The target was the flagellar protein FlbD from Spirochaetota, or possibly one domain of it: MIELNKLNGNVIFVNPHLIETIEPGSDTRINFFTGKTMIVKNTLEEVLEKIVEYRRKLGQNSQEL

The starting binder was a 118-residue nanobody: EVQLQASGGGLVQPGGSLRLSCAASGITSKHYILSWYRQAPGKQREVVATITASGKTGYQDSVEGRFTISRDMAKNTVYLQMNSLKPEDTAVYFCNALVLSGRLTDYWGQGTQVTVSS

Predicted starting complex, target first:
């Protein structure tokens, strides 16, 4: 799970495996393979950074998934 | 199309150093992260080091202080300087680009073997 911020500043946790597309705009729009959509205040670069940080931590503690 | 070309692997004694290079071409998005991964025999592929488009770096705990990721913006090349190498660093090392251009896509280069002999 990665931690993102909604427009009101509240924290949400997102499963990065479910992300299909990420669209720029006034804010960042995330579209999921489930058809769900979400708007966050994190930048595209911040979202990308959090995804690779998640992968790095998974590898450090990795067992089979 | 995105292409990644990794090089610089080899055989080295414990305590030695190697520098890996990855030439990246075809990335047209401003939103990407370049990474080095490694895969040891019988283990899953794992992230070793990452560098963002803005130059921010991150490292796996086991290599922090020993490995340095860097890039040459003019050549679109990312480097991994590996110092104080240990036998547990033996693996195939892969260059990766995580690129956001509508879709979130991973692009992989060929692996380069690093062997640290005891």
């Amino acid at each position: 799970m990665i931690e993102l911020n909604k427009l009101n500043g509240n924290v949400i946790f997102v499963n990065p495996h479910l992300i299909e597309t990420i669209e720029p705009g006034s804010d960042t729009r995330i579209n999921f393979f489930t058809g769900k959509t979400m708007i966050v205040k994190n930048t595209l670069e911040e979202v990308l950074e959090k995804i690779v940080e998640y992968r790095r931590k998974l590898g450090q503690n990795s067992q089979e998934l | 199309e995105v292409q990644l070309q990794a090089s610089g692997g080899g055989l080295v004694q414990p305590g030695g150093s190697l520098r890996l290079s990855c030439a990246a071409s075809g990335i047209t998005s401003k939103h990407y992260i370049l990474s080095w991964y490694r895969q040891a025999p019988g283990k899953q592929r794992e992230v070793v080091a990452t560098i963002t488009a803005s130059g921010k770096t991150g490292y796996q705990d086991s290599v922090e202080g020993r490995f340095t990721i860097s890039r040459d913006m003019a050549k679109n090349t990312v480097y991994l300087q590996m110092n104080s190498l240990k036998p547990e660093d033996t693996a195939v090392y892969f260059c990766n680009a995580l690129v956001l251009s509508g879709r979130l896509t991973d692009y992989w280069g060929q692996g380069t073997q690093v062997t640290v002999s005891s």

The site comprised a helical face of FlbD, running from L44 to R56, and a neighbouring strand, E20 to I22. The nanobody's CDR1, CDR2 and framework met the helix, while CDR3 reached both helix and strand. Residues are numbered sequentially along each chain, without an antibody numbering scheme.

All structures and outcomes here were computed, and none was measured in an experiment. Each step mutated the best nanobody so far, called the parent, and was compared with it.

## Step 1: L98I/L100P/G102R

In CDR3, L98 lay against the target's L48, I51 and R55, L100 against I22, L44 and L48, and G102 formed a backbone hydrogen bond with I22. Mutating all three weakened the modelled interaction. I98 retained only R55, P100 lost I22, and R102 no longer bonded to the strand. Reduced hydrophobic packing and altered strand pairing may both have contributed.

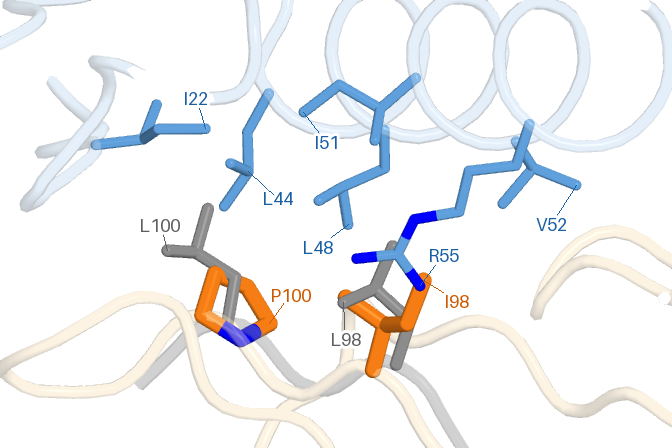
L100P and L98I near the target's I22, L44, L48, I51 and R55, with old side chains in gray, new ones in orange and target residues in blue. Here and below, any dashes link polar atoms that lie close in one sampled model; only those that persist from model to model count as bonds in the text.

## Step 2: D106W

D106, in CDR3, formed a salt bridge with the target's R55. With tryptophan there, the modelled interaction was weaker. The variant could not be placed reliably on the target, so its contacts are unknown, but a bulky, neutral indole cannot supply the lost charge.

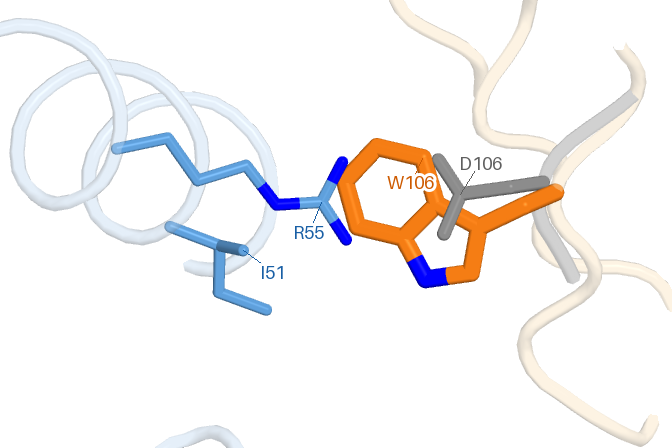
D106W beside the target's I51 and R55, with the variant laid onto the parent's pose.

## Step 3: T50D/A53L/Y59K

In CDR2, T50 touched the target's V52 and hydrogen-bonded to R56, while A53 and Y59 only grazed E45 and R56, respectively. The modelled interaction grew stronger, and this variant became the parent. D50 kept V52 and formed a salt bridge with R56, K59 gained a backbone-mediated hydrogen bond to R56, and L53 made no consistent contact. Better engagement of the arginine is a plausible cause, although the mutations were not separated.

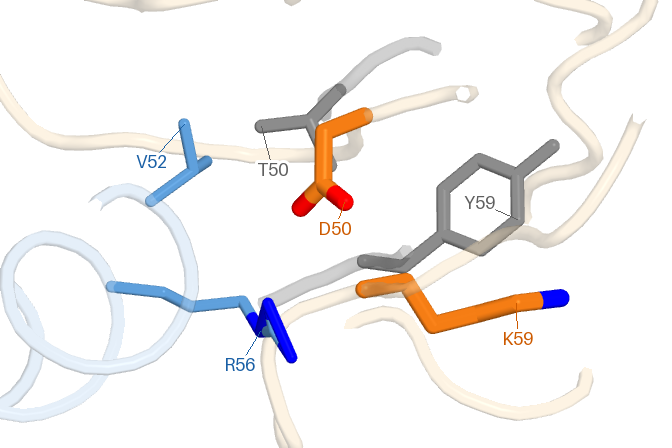
T50D and Y59K beside the target's V52 and R56.

## Step 4: D50A

Alanine replaced the binder's new aspartate, which contacted the target's V52 and paired with R56. This weakened the modelled interaction. A50 scarcely reached V52 and offered R56 no charge, suggesting that the aspartate had been contributing in its own right.

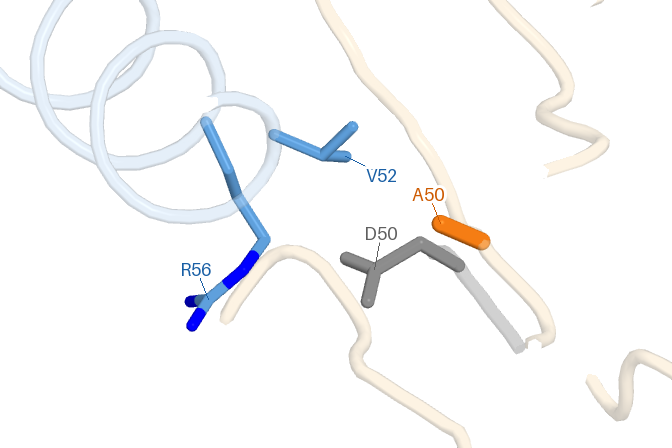
D50A next to the target's V52 and R56.

## Step 5: L100A

L100, in CDR3, rested on the target's I22, L44 and L48. Shortening it strengthened the modelled interaction, and the mutation was carried forward. A100 touched only L44, and the binder's G102 lost its bond to I22. However, the binder's L104 gained a backbone hydrogen bond with the target's E20, R103 reached F33, and H31 reached P24. The smaller side chain probably let the loop settle differently along the strand.

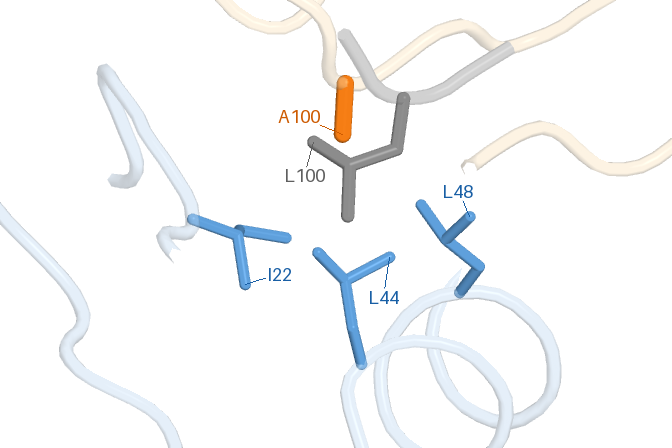
L100A among the target's I22, L44 and L48.

## Step 6: I33Y/D50F/S54K

I33 in CDR1 contacted the target's L48, E49 and V52. In CDR2, D50 paired with R56 and S54 hydrogen-bonded to E45. The modelled interaction became much weaker. Y33 added hydrogen bonds to the helix backbone, but F50 lacked the salt bridge, K54 hardly met E45, and the binder's T52 also lost its bond to E45. These polar losses, perhaps with crowding from two aromatic rings, apparently outweighed the gain.

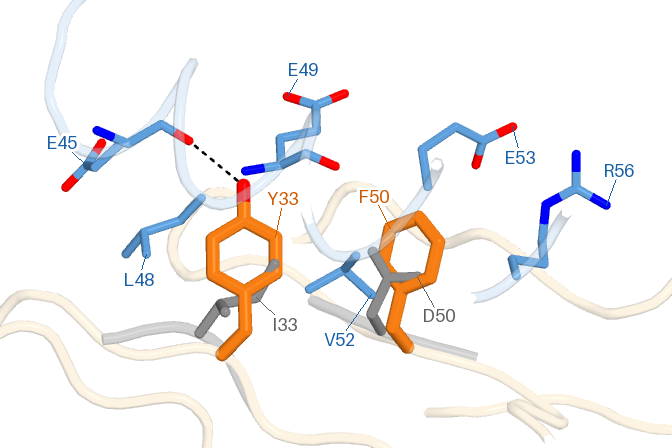
I33Y and D50F facing the target's E45, L48, E49, V52 and R56.

## Step 7: I33V/G58Y/K59Y

The binder's I33 sat on the target's L48, E49 and V52, while in CDR2 G58 brushed R56 and K59 hydrogen-bonded to it. A weaker modelled interaction resulted. Y58 lay against R56, but V33 lost E49 and Y59 lost the hydrogen bond. No single mutation could be held responsible.

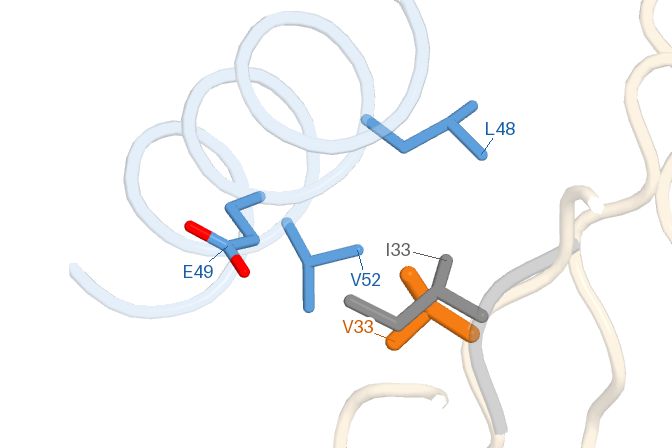
I33V near the target's L48, E49 and V52.

## Step 8: D106P

Proline replaced the CDR3 aspartate that paired with the target's R55. The modelled interaction weakened sharply. P106 had no lasting contact, and the binder's L104 lost both its packing on the target's I19 and its backbone bond with E20. Besides removing the charge, proline's constrained backbone probably distorted the loop.

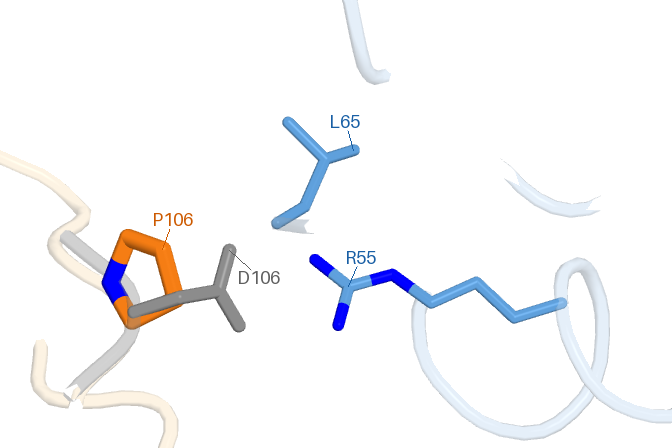
D106P with the target's R55 and L65.

## Step 9: H31Y/T52S/K59Q

H31 in CDR1 touched the target's P24 and L44. In CDR2, T52 contacted E49 and hydrogen-bonded to E45, and K59 bonded to R56. The modelled interaction was essentially unchanged, and the parent was retained. Y31 kept the histidine's partners, whereas S52 and Q59 lost the hydrogen bonds. Either those bonds mattered little, or new packing by the binder's L98 and A100 compensated.

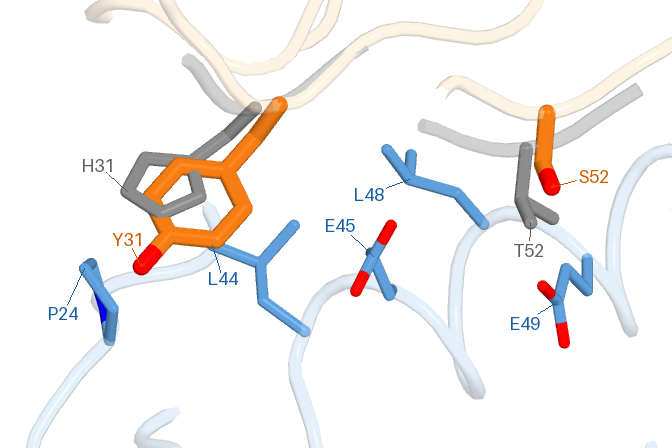
H31Y and T52S near the target's P24, L44, E45 and E49.

## Step 10: L104G

L104, in CDR3, nestled against the target's I19 and I22 and shared a backbone hydrogen bond with E20. Glycine left the modelled interaction far weaker. G104 only skimmed the strand, and the binder's R103 lost its salt bridge with E20. The leucine seems to have anchored this segment, holding its backbone and its neighbour in position.

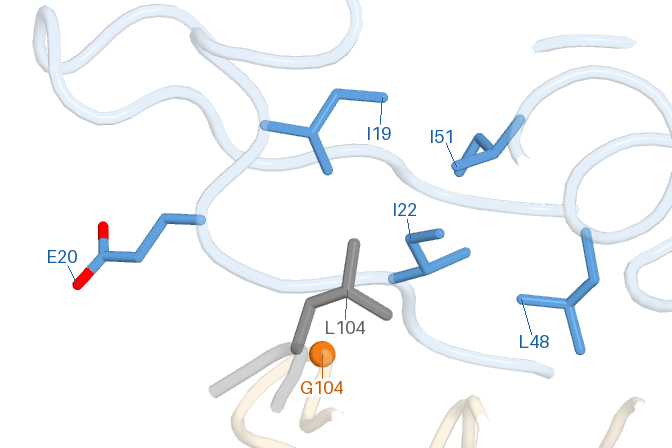
L104G beside the target's I19, E20 and I22.

## Step 11: S101G

S101, in CDR3, had no persistent contact with the target. Its replacement made the modelled interaction stronger, giving a new parent. G101 formed a backbone hydrogen bond with the target's I22, and the binder's A100 shifted from L44 onto I22 and L48. Glycine can adopt backbone angles unfavourable to serine, which may have let the loop turn closer to the strand.

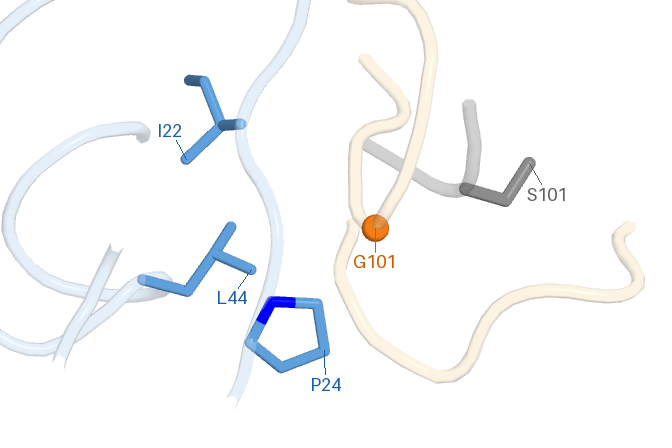
S101G near the target's I22, P24 and L44, with the old binder laid onto the new pose.

## Step 12: G102H

In this parent, the adjacent G102 also shared a backbone hydrogen bond with the target's I22. The modelled interaction weakened with histidine. H102 lost that bond and merely brushed T21, as arginine had in step 1, and the binder's A100 moved back to L44. The turn appeared to accommodate a large side chain poorly.

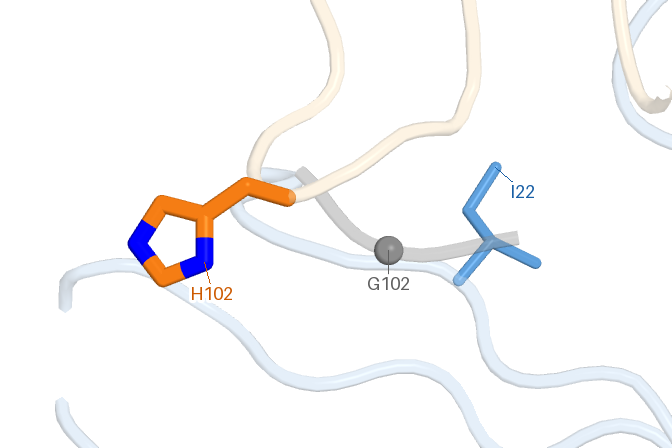
G102H next to the target's I22.

## Step 13: S35E

S35, in CDR1, made only marginal contact with the target's V52. Glutamate produced a much weaker modelled interaction. E35 did pack against V52 and form a salt bridge with R55, but the binder's V47 lost V52 and S54 lost a bond to E45. Burying a larger, charged group beside a hydrophobic residue may have cost more than the ion pair returned, especially as R55 already had an acidic partner.

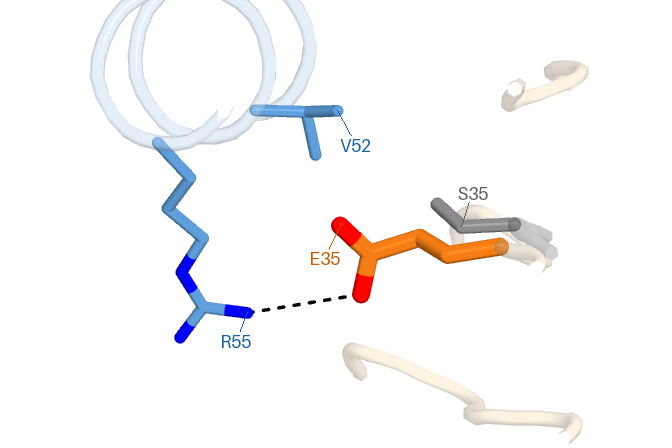
S35E facing the target's V52 and R55.

## Step 14: D106S

The binder's D106, salt-bridged to the target's R55, was changed to serine. Here the modelled interaction became weaker. S106 still hydrogen-bonded to R55, so the result, consistent with the tryptophan and proline variants, pointed to the negative charge as important.

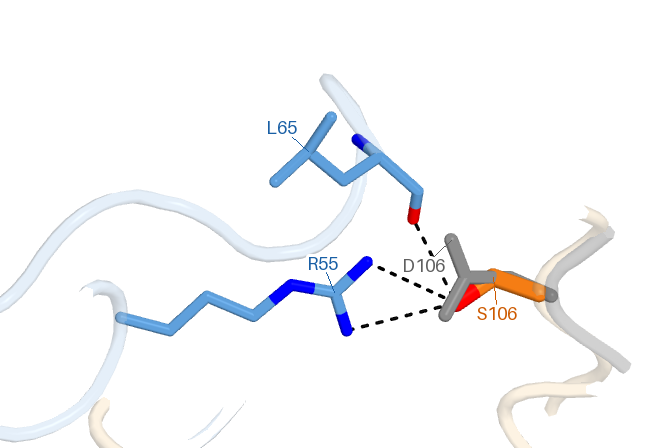
D106S with the target's R55 and L65.

## Step 15: I33R/T52S/G102H

The binder's I33 touched the target's L48 and V52, T52 hydrogen-bonded to E45, and G102 bonded to I22. Together, the mutations greatly weakened the modelled interaction. R33 reached E49 without forming a salt bridge, S52 and H102 lost the hydrogen bonds, and the binder's S54 came away from E45. G102H had been unfavourable alone, and a long, charged residue on the hydrophobic patch plausibly added to the cost.

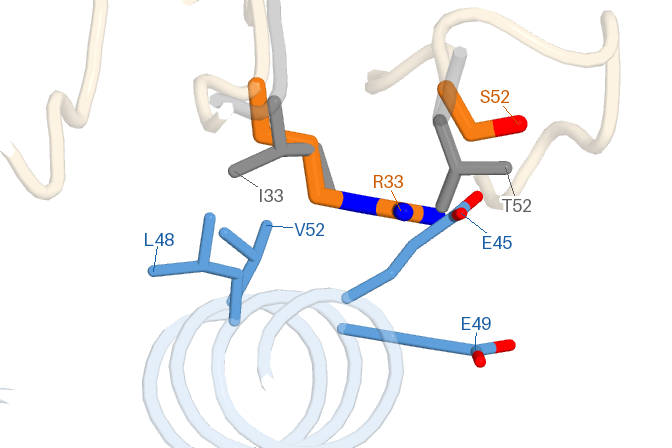
I33R and T52S near the target's E45, L48, E49 and V52.

## Step 16: I33Y

The binder's I33, resting on the target's L48 and V52, was now mutated alone. The modelled interaction was far weaker. Y33 kept both partners and added E49, yet the binder's V47, T52 and S54 each lost a contact with the helix. The ring was probably too large for the space and disturbed its neighbours, which would also fit step 6.

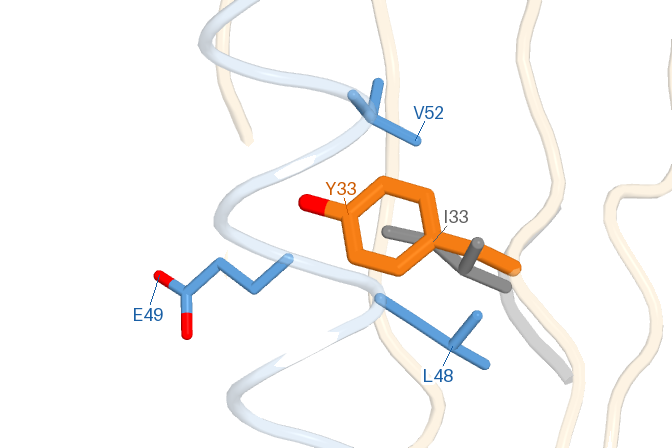
I33Y against the target's L48, E49 and V52.

## Step 17: G58A

G58, in CDR2, lay just within reach of the target's R56. Alanine made no appreciable difference to the modelled interaction and was not carried forward. A58 remained equally peripheral, so the methyl group seemed tolerated but of little use.

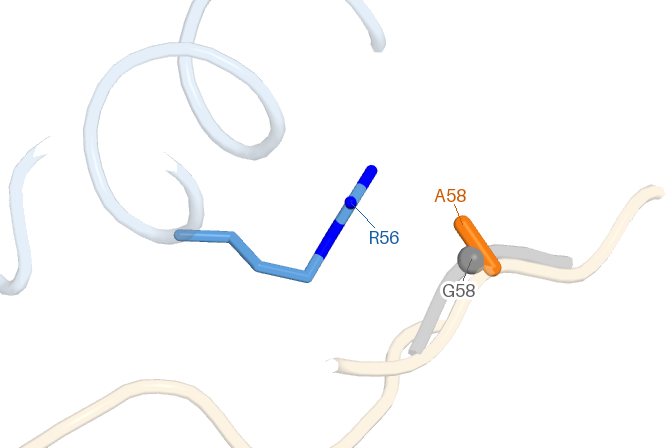
G58A beside the target's R56.

## The resulting design and the target's preferences

The best design was the parent from step 11, carrying T50D/A53L/Y59K/L100A/S101G. Its interface was predicted with confidence, and its modelled interaction was far stronger than that of the starting nanobody.

Its sequence was: EVQLQASGGGLVQPGGSLRLSCAASGITSKHYILSWYRQAPGKQREVVADITLSGKTGKQDSVEGRFTISRDMAKNTVYLQMNSLKPEDTAVYFCNALVAGGRLTDYWGQGTQVTVSS

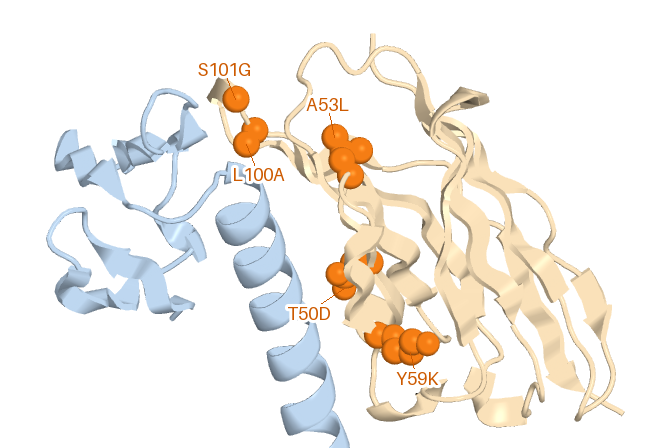
The whole final complex, with the target in pale blue, the binder in pale orange and side chains that differ from the start as orange spheres.

On the helix, the predictions favoured one acidic partner for each target arginine: the binder's D106 for R55 and D50 for R56. Between these and the strand, the target's L48, I51 and V52 were covered by medium-sized aliphatic side chains, the binder's I33 and L98. The binder's T52 and S54 supplied hydrogen bonds to the target's E45, although their individual value was not established.

Along the strand, the predictions favoured a close backbone fit, with alanine at binder position 100 and glycines at 101 and 102 approaching the target's I22. The binder's L104 provided a hydrophobic anchor on I19 and I22, beside the salt bridge from R103 to the target's E20.

The models disfavoured bulky residues at binder positions 33 and 102, glutamate at 35, removal of the L104 side chain, and loss of either aspartate, particularly to proline at 106. An added contact did not by itself improve predicted binding, and what mattered more appeared to be whether a side chain let its neighbours sit closely against FlbD.